Side-chain swaps in a minibinder against Leptospira SCO1/SenC

Sequence of the target, SCO1/SenC from Leptospira: MNFFKTNYKNIIYSLFILGVGFGVGFYMKKKPSSRFASEAPVVEWKTAILKDTEGNSVRPSELPGKLFVVYFGFSHCPDMCPMALNDIENAFTVLKEDSKDITPVFITIDPERDTPEVLRKYISHFPGKELVALTGGKDQISTLQKGFGVFSQKTQIPQGNGEYGMDHTLFIYLVDRTGNILRAYPTGIKGEELAKEISELL

Sequence of the starting binder: SLPEELMILLKELYKKSTKENQEAVKEYMEFLKENPDRTKEELRLDIVRLIRNMSPDNVPMDVPQKILESLQ

The predicted pose of the binder on its target:
């Protein structure tokens, strides 16, 4: 009689311990850490259809170059966008011949005002390495912004005549042909420092 | 130190974010505690990935910029 009771308890303890071990193993396998270990490309770099300053349709991934210096801005931006574009131009001046396979890309967050012609006039103020400026439909621009983690919103201008400003993410991205973001920097990085960072990727 | 300043700015981002976005920020703060040896370059890319995982509504635009500036 006692032999069967003892074995039954041991069997129950073994099943319980096995169940706990299986549950702990399952719980530990579910622990998420992948979001920040993953290097997923920006899919829209390949799929977006934008417009250049001549009104031609362009896929960003089909631009010439092996490395891309990407900045999101708009023509009505007073200070930060000109600063970023000047720092990029200075970086290309420092890089000289090493910049031959590097394409600087300006993408508007304000396609309503930044038509191909408006952008063409705007980028003419930055005469260094040929800057590729892109505009397009709101949906194409919005999905590309989301892919890069670029947020933007309209702001009220005190003059109040239907004009608006914009707040937006002020990052400079280093991107490969497949849309992988290799590096990111705040606006305000000096051109010499940006050139050094770029040269480490060549 | 660099980890302390980053954590202060991440807590500010958390406080200014919607409940939906707070979960992403909290997950990243936990990831940092488990991964103390990340380089500045890795930390900057982490911030890009964090923002890519946030909903665009009511994102405090100044805090992500401050974070990247602190990592320069």
């Amino acid at each position: 009689m006692n032999f069967f009771k003892t074995n039954y308890k041991n069997i129950i303890y073994s099943l319980f311990i096995l169940g706990v071990g299986f549950g702990v193993g399952f719980y530990m396998k579910k622990k998420p850490s992948s979001r920040f270990a993953s290097e997923a490309p920006v899919v829209e770099w390949k799929t977006a259809i934008l417009k250049d300053t001549e009104g031609n349709s362009v896929r960003p991934s089909e631009l010439p170059g092996k490395l891309f210096v990407v900045y999101f801005g708009f023509s009505h931006c007073p200070d930060m966008c000109p600063m970023a574009l000047n720092d990029i131009e200075n970086a290309f001046t420092v890089l000289k011949e090493d910049s031959k396979d590097i394409t600087p890309v300006f993408i508007t967050i304000d396609p309503e005002r930044d038509t191909p012609e408006v952008l063409r006039k705007y980028i003419s103020h930055f005469p260094g390495k040929e800057l590729v400026a892109l505009t397009g439909g709101k949906d194409q621009i919005s999905t590309l912004q989301k892919g890069f983690g670029v947020f933007s919103q309209k702001t009220q201008i005190p003059q109040g005549n239907g004009e608006y400003g914009m707040d937006h993410t002020l990052f400079i991205y280093l991107v490969d042909r497949t849309g992988n973001i290799l590096r990111a920097y705040p606006t305000g990085i000096k051109g010499e420092e940006l050139a050094k960072e770029i040269s480490e990727l060549l | 130190s660099l980890p302390e300043e980053l954590m202060i700015l991440l807590k500010e981002l958390y406080k200014k974010s919607t409940k939906e976005n707070q979960e992403a920020v909290k997950e990243y703060m936990e990831f940092l505690k488990e991964n103390p040896d990340r380089t500045k370059e890795e930390l900057r890319l982490d911030i890009v990935r964090l923002i890519r995982n946030m909903s665009p509504d009511n994102v405090p635009m100044d805090v992500p910029q401050k974070i990247l500036e602190s990592l320069q």

All structures and binding outcomes described here were predicted by computation, and none was measured.

The first variant carried Phe31→Met in helix 2 of the binder, where the phenylalanine rested against the target's Phe36. Predicted binding was essentially unchanged, and the starting design stayed in place. The methionine made no consistent contact with the target, which suggested that the contact between the two rings contributed little.

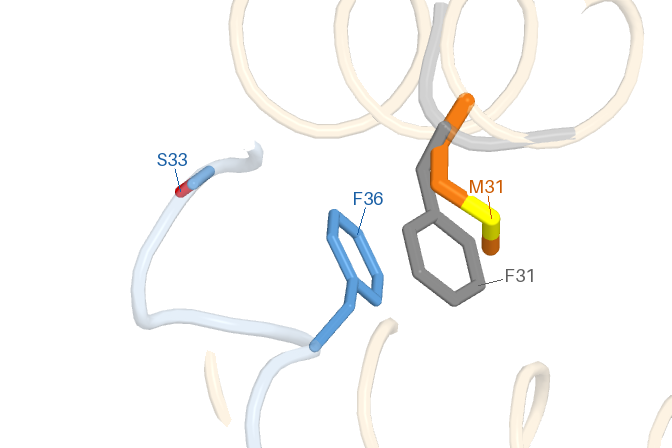
Phe31→Met near target Ser33 and Phe36, with the old side chain in gray, the new one in orange and the target's residues in blue. Throughout, dashed lines are the polar contacts of just the one model drawn; the text goes by what most predictions agree on, which may be fewer bonds.

Glu41→Asp shortened an acidic side chain in helix 3 that formed a salt bridge with target Arg183 and lay near the like charges of target Glu197 and Glu200. The swap was predicted to leave binding about the same and was not kept. Aspartate preserved the salt bridge and remained near Glu197, so either acid seemed able to serve.

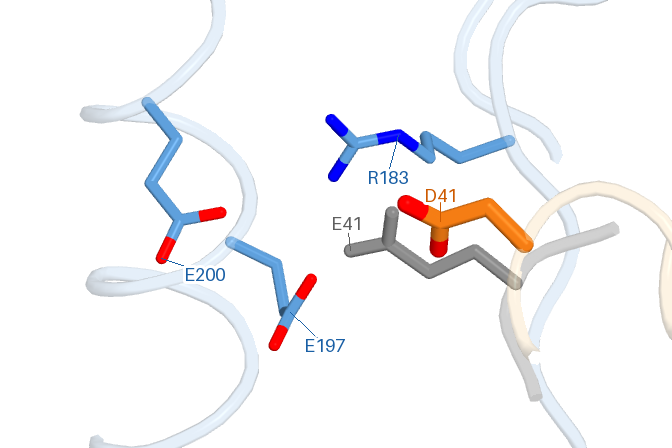
Glu41→Asp beside target Arg183, Glu197 and Glu200.

One turn along helix 3, Arg44→Gln replaced an arginine that leaned on target Tyr185. This was predicted to boost binding, and the variant became the best design so far. Glutamine only grazed target Arg183, Ala184 and Tyr185, while binder Met61 gained contact with target Thr169. Removing a long, positive side chain near Arg183 may have eased crowding or repulsion.

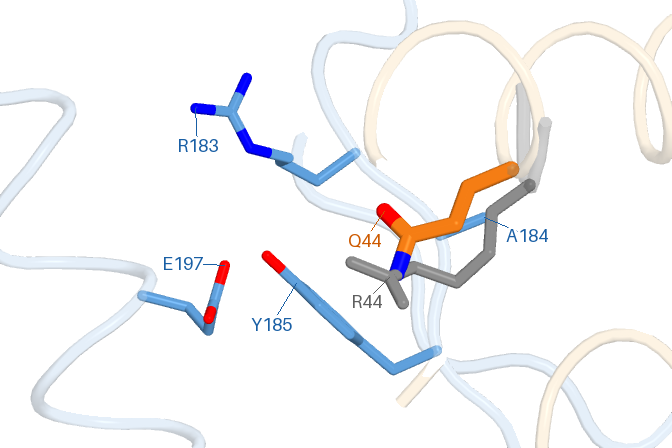
Arg44→Gln with target Arg183, Ala184, Tyr185 and Glu197.

With Gln44 carried forward, Val48→Met lengthened a helix 3 side chain seated on the target strand residues Phe171 and Tyr173. The swap was predicted to diminish binding greatly, and valine stayed. Methionine touched target Tyr173 and Ile181 but no longer Phe171, and binder Arg52 lost contact with target Phe148. The space probably suited a compact side chain better than a longer one, even a hydrophobic one.

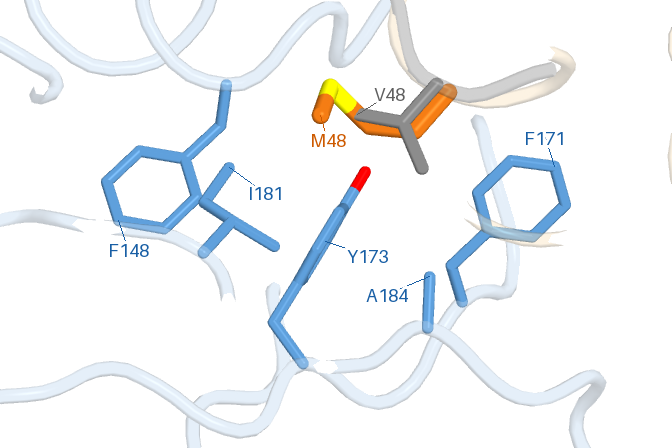
Val48→Met among target Phe148, Phe171, Tyr173 and Ile181.

In the loop after helix 3, Val59→Ile added one carbon to a residue touching target Phe151. Predicted binding held steady, and the swap was set aside. Isoleucine met the same ring while binder Met54 lost its contact with it, so the extra bulk may simply have redistributed the packing.

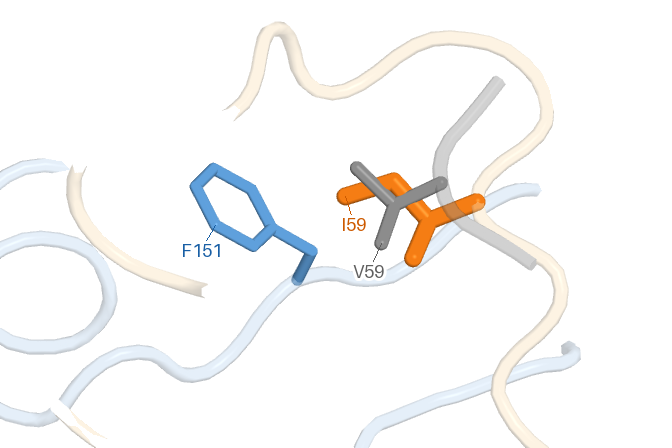
Val59→Ile next to target Phe151.

Val48→Trp put a double ring in place of the valine that sat on target Phe171 and Tyr173. Predicted binding diminished sharply, and valine was retained. The variant could not be placed on the target with confidence, leaving no contacts to interpret. Together with the methionine result, this pointed to limited room at position 48.

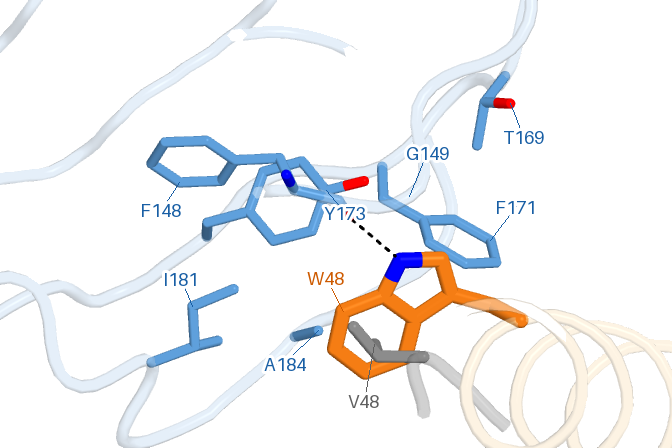
Val48→Trp with target Phe148, Phe171, Tyr173 and Ile181.

In helix 4, Leu68→Ile altered the branching of a residue that contacted target Phe171, Ala184, Tyr185 and Pro186. A boost in binding was predicted, and Ile68 joined Gln44 in the best design so far. Isoleucine lay against target Thr169, Phe171 and Pro186. Binder Gln44 now reached Pro186, binder Ile47 reached Phe171, and binder Glu41 regained its salt bridge with target Arg183, although binder Ile51 and Arg52 gave up some packing. The new shape may have let helices 3 and 4 settle better on the target's strands.

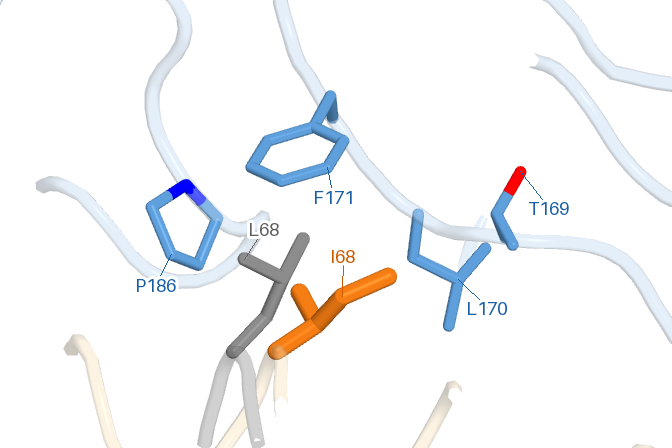
Leu68→Ile near target Thr169, Phe171 and Pro186, with the old binder laid onto the new pose.

Met61→Glu introduced a charge in helix 4, where methionine touched target Phe151, Gln153, Asp167 and His168. It was predicted to diminish binding and was dropped. Glutamate lost that packing and sat close to the negative Asp167. Both the missing nonpolar contact and charge repulsion were plausible causes.

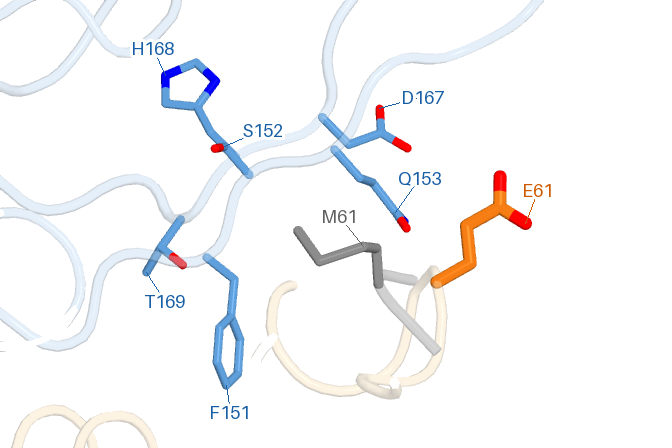
Met61→Glu among target Phe151, Gln153, Asp167 and His168.

Arg49→His changed a helix 3 residue that lay against target Phe36 and hydrogen-bonded to its backbone. The prediction was for greatly diminished binding, so arginine remained. Histidine touched target Glu39 but made neither interaction with Phe36, and binder Leu45 came away from target Leu182 and Arg183. The shorter ring probably lacked the reach to secure this target loop.

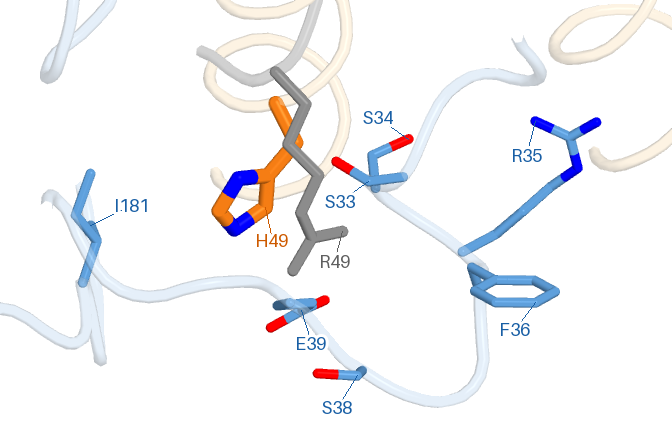
Arg49→His beside target Arg35, Phe36, Glu39 and Ile181.

Farther along helix 3, Arg52→Thr replaced an arginine that contacted target Gly147 and formed a hydrogen bond with its backbone. This swap was predicted to diminish binding severely and was not adopted. Threonine only brushed the target from Lys146 to Gly149. Although it could donate a hydrogen bond, it was likely too short to reach the backbone as arginine had.

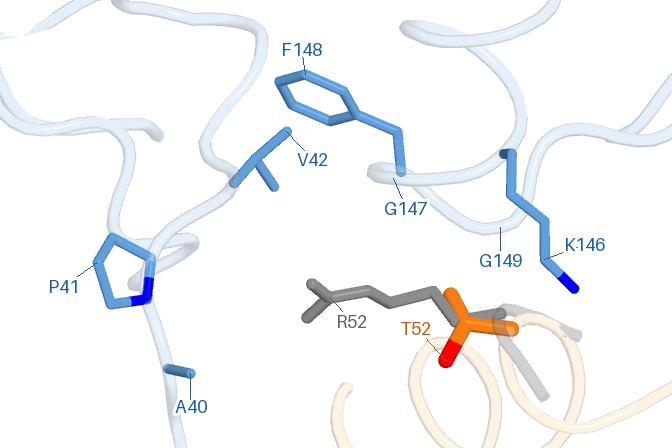
Arg52→Thr with target Lys146, Gly147, Phe148 and Gly149.

Leu50→Tyr placed an aromatic ring in helix 3 where leucine nestled against target Phe36. Predicted binding diminished by a wide margin, and leucine was kept. Tyrosine still touched Phe36, but the binder shifted: its Glu27 and Phe31 left that ring, and helix 2 made new contacts with target Lys30, Pro32 and Arg35. The larger, more polar side chain apparently disturbed the fit around Phe36.

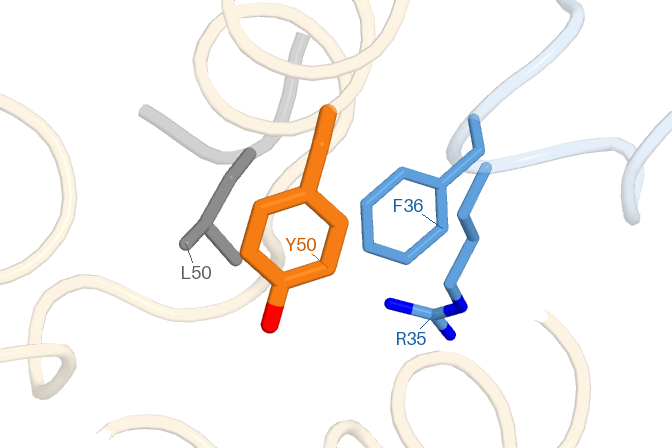
Leu50→Tyr next to target Arg35 and Phe36.

Leu45→Ala trimmed a helix 3 side chain that covered target Leu182 and Arg183. Binding was predicted to diminish greatly, and the swap was discarded. Alanine scarcely reached target Ile181 and Leu182, and the binder's Glu41, Gln44 and Ile47 also lost interactions, despite gains elsewhere. Leucine's bulk probably helped seat the helix on this target strand.

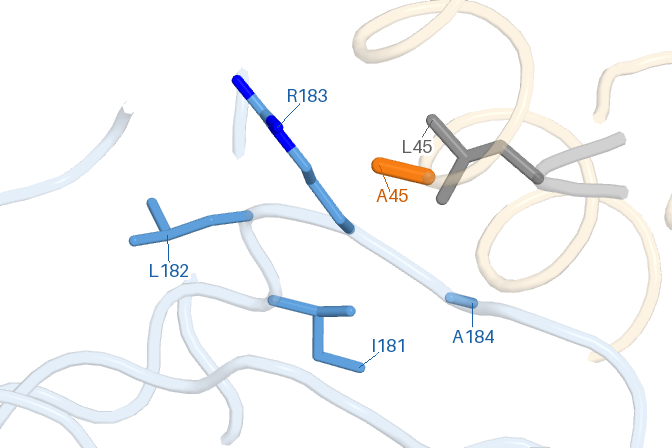
Leu45→Ala alongside target Ile181, Leu182, Arg183 and Ala184.

Met61→Asn put a short, neutral amide where methionine contacted target Phe151, Gln153, Asp167 and His168. The variant was predicted to diminish binding, leaving the best design so far unchanged. Asparagine formed a hydrogen bond with Gln153 but lost the broader packing. Since both a neutral and a charged replacement had fallen short, the loss of methionine's flexible, nonpolar surface seemed the common cause.

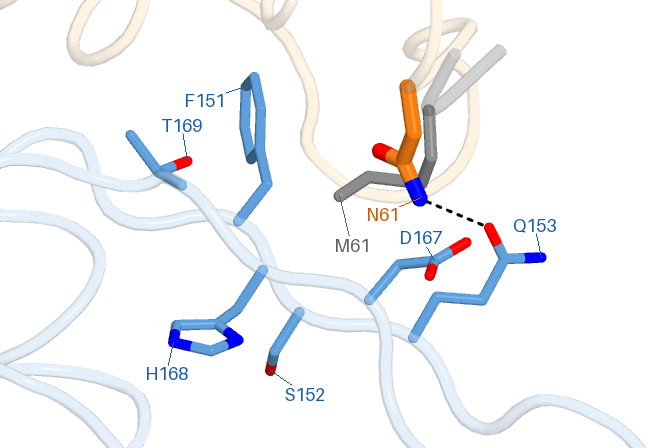
Met61→Asn among target Phe151, Gln153, Asp167 and His168.

Ile47→Val removed one carbon from a helix 3 residue touching target Phe171. No appreciable change in binding was predicted, and isoleucine stayed. Valine still reached the ring, suggesting that the extra carbon was dispensable.

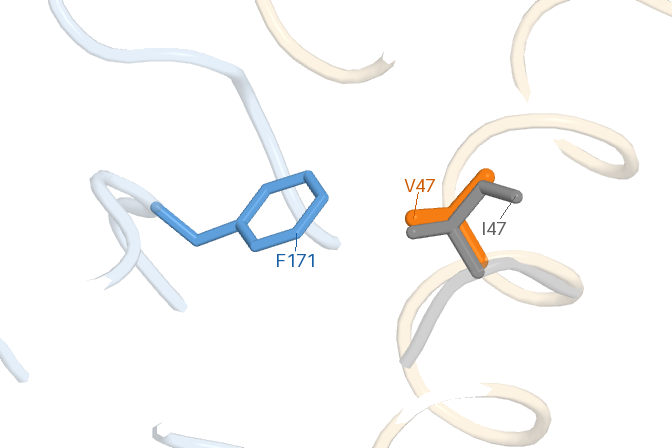
Ile47→Val next to target Phe171.

Ile51→Phe enlarged a helix 3 residue lying on the target loop residues Gly149 and Phe151. The swap was predicted to boost binding and was carried into the best design so far, alongside Gln44 and Ile68. Phenylalanine kept both contacts and extended to target Thr169, while binder Arg49 gained a salt bridge with target Glu39. The broad ring likely filled space that isoleucine had left open.

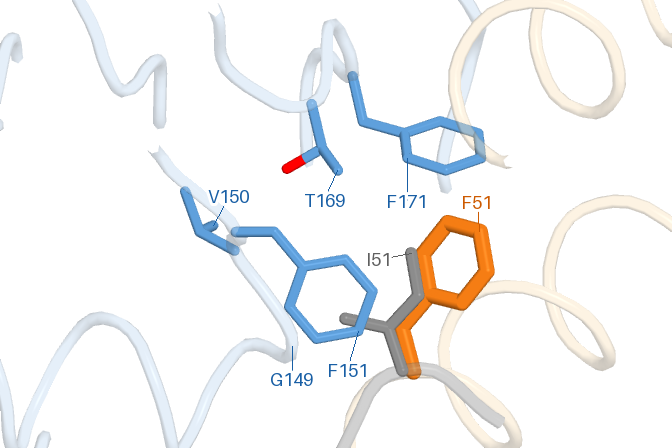
Ile51→Phe among target Gly149, Phe151, Thr169 and Phe171.

In the binder loop after helix 3, Met54→Arg brought a positive charge to a residue resting on target Phe151. Predicted binding diminished steeply, and methionine was retained. Arginine still touched Phe151, but in helix 2 of the binder, Glu27 lost contact with target Phe36 and Phe31 changed partners. The local contacts did not explain so large a loss, though burying a charge in this nonpolar cluster may have been costly.

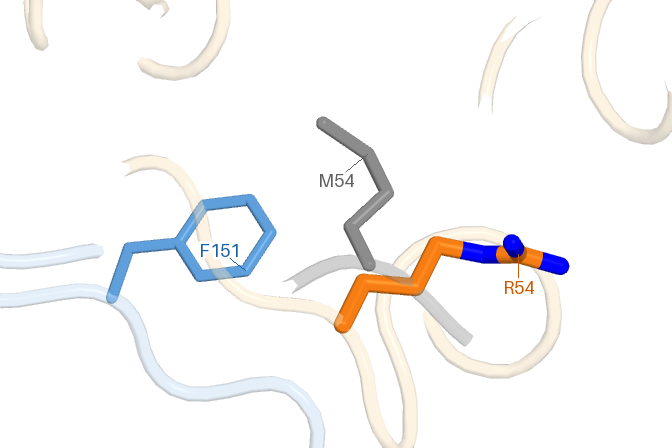
Met54→Arg beside target Phe151.

Leu50→Lys substituted a flexible, charged side chain for the helix 3 leucine that lay against target Phe36. It was predicted to diminish binding greatly and was not kept. No reliable bound arrangement emerged, so the contacts offered no explanation. Considered with the tyrosine variant, the result suggested a need for a nonpolar side chain of about leucine's size.

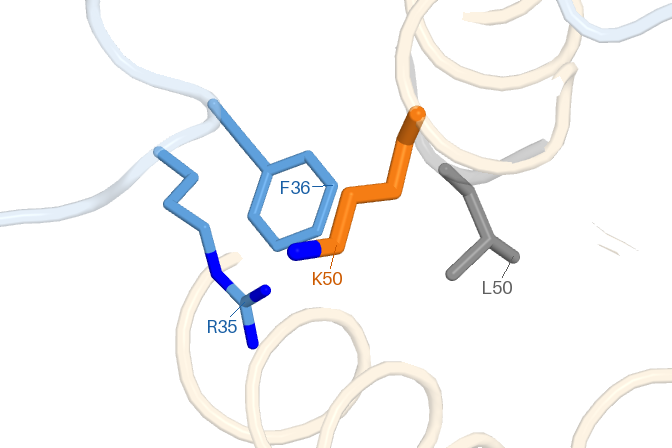
Leu50→Lys near target Arg35 and Phe36, with the variant laid onto the earlier design's pose.

The best design overall combined Arg44→Gln, Leu68→Ile and Ile51→Phe. Together these swaps were predicted to boost binding greatly over the starting design, and the interface was modelled with confidence.

Its sequence was: SLPEELMILLKELYKKSTKENQEAVKEYMEFLKENPDRTKEELQLDIVRLFRNMSPDNVPMDVPQKIIESLQ

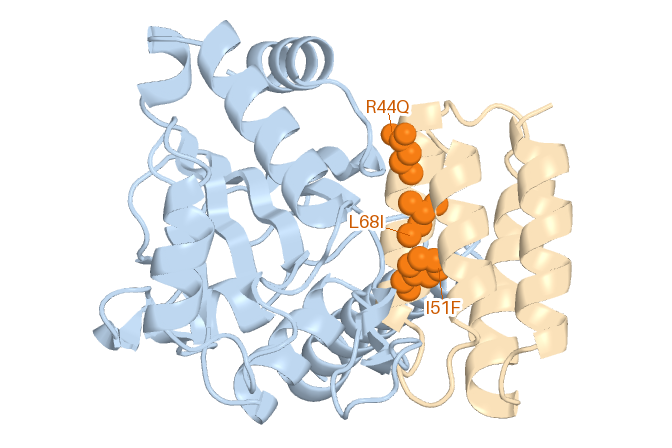
The whole final complex, with the target in pale blue, the binder in pale orange and the side chains of Gln44, Phe51 and Ile68 as orange spheres.

The predictions favored a binder whose helix 3 presented closely fitted nonpolar side chains: a full-sized Leu45 on target Ile181 to Arg183, a compact Val48 on target Phe171 and Tyr173, Leu50 on target Phe36, and an aromatic Phe51 across target Gly149, Phe151 and Thr169. They also favored long hydrogen-bond donors, the binder's Arg49 and Arg52, reaching the target backbone at Phe36 and Gly147, and a neutral glutamine over arginine at binder position 44. Beyond that helix, they preferred methionines at binder positions 54 and 61 around target Phe151, and a beta-branched Ile68 against target Thr169, Phe171 and Pro186.

Conservative swaps at binder positions 31, 41, 47 and 59 made little predicted difference. The changes to avoid in the binder, by these predictions, were enlarging residue 48, trimming residue 45, shortening the arginines at 49 and 52, and placing polar or charged groups at 50, 54 or 61.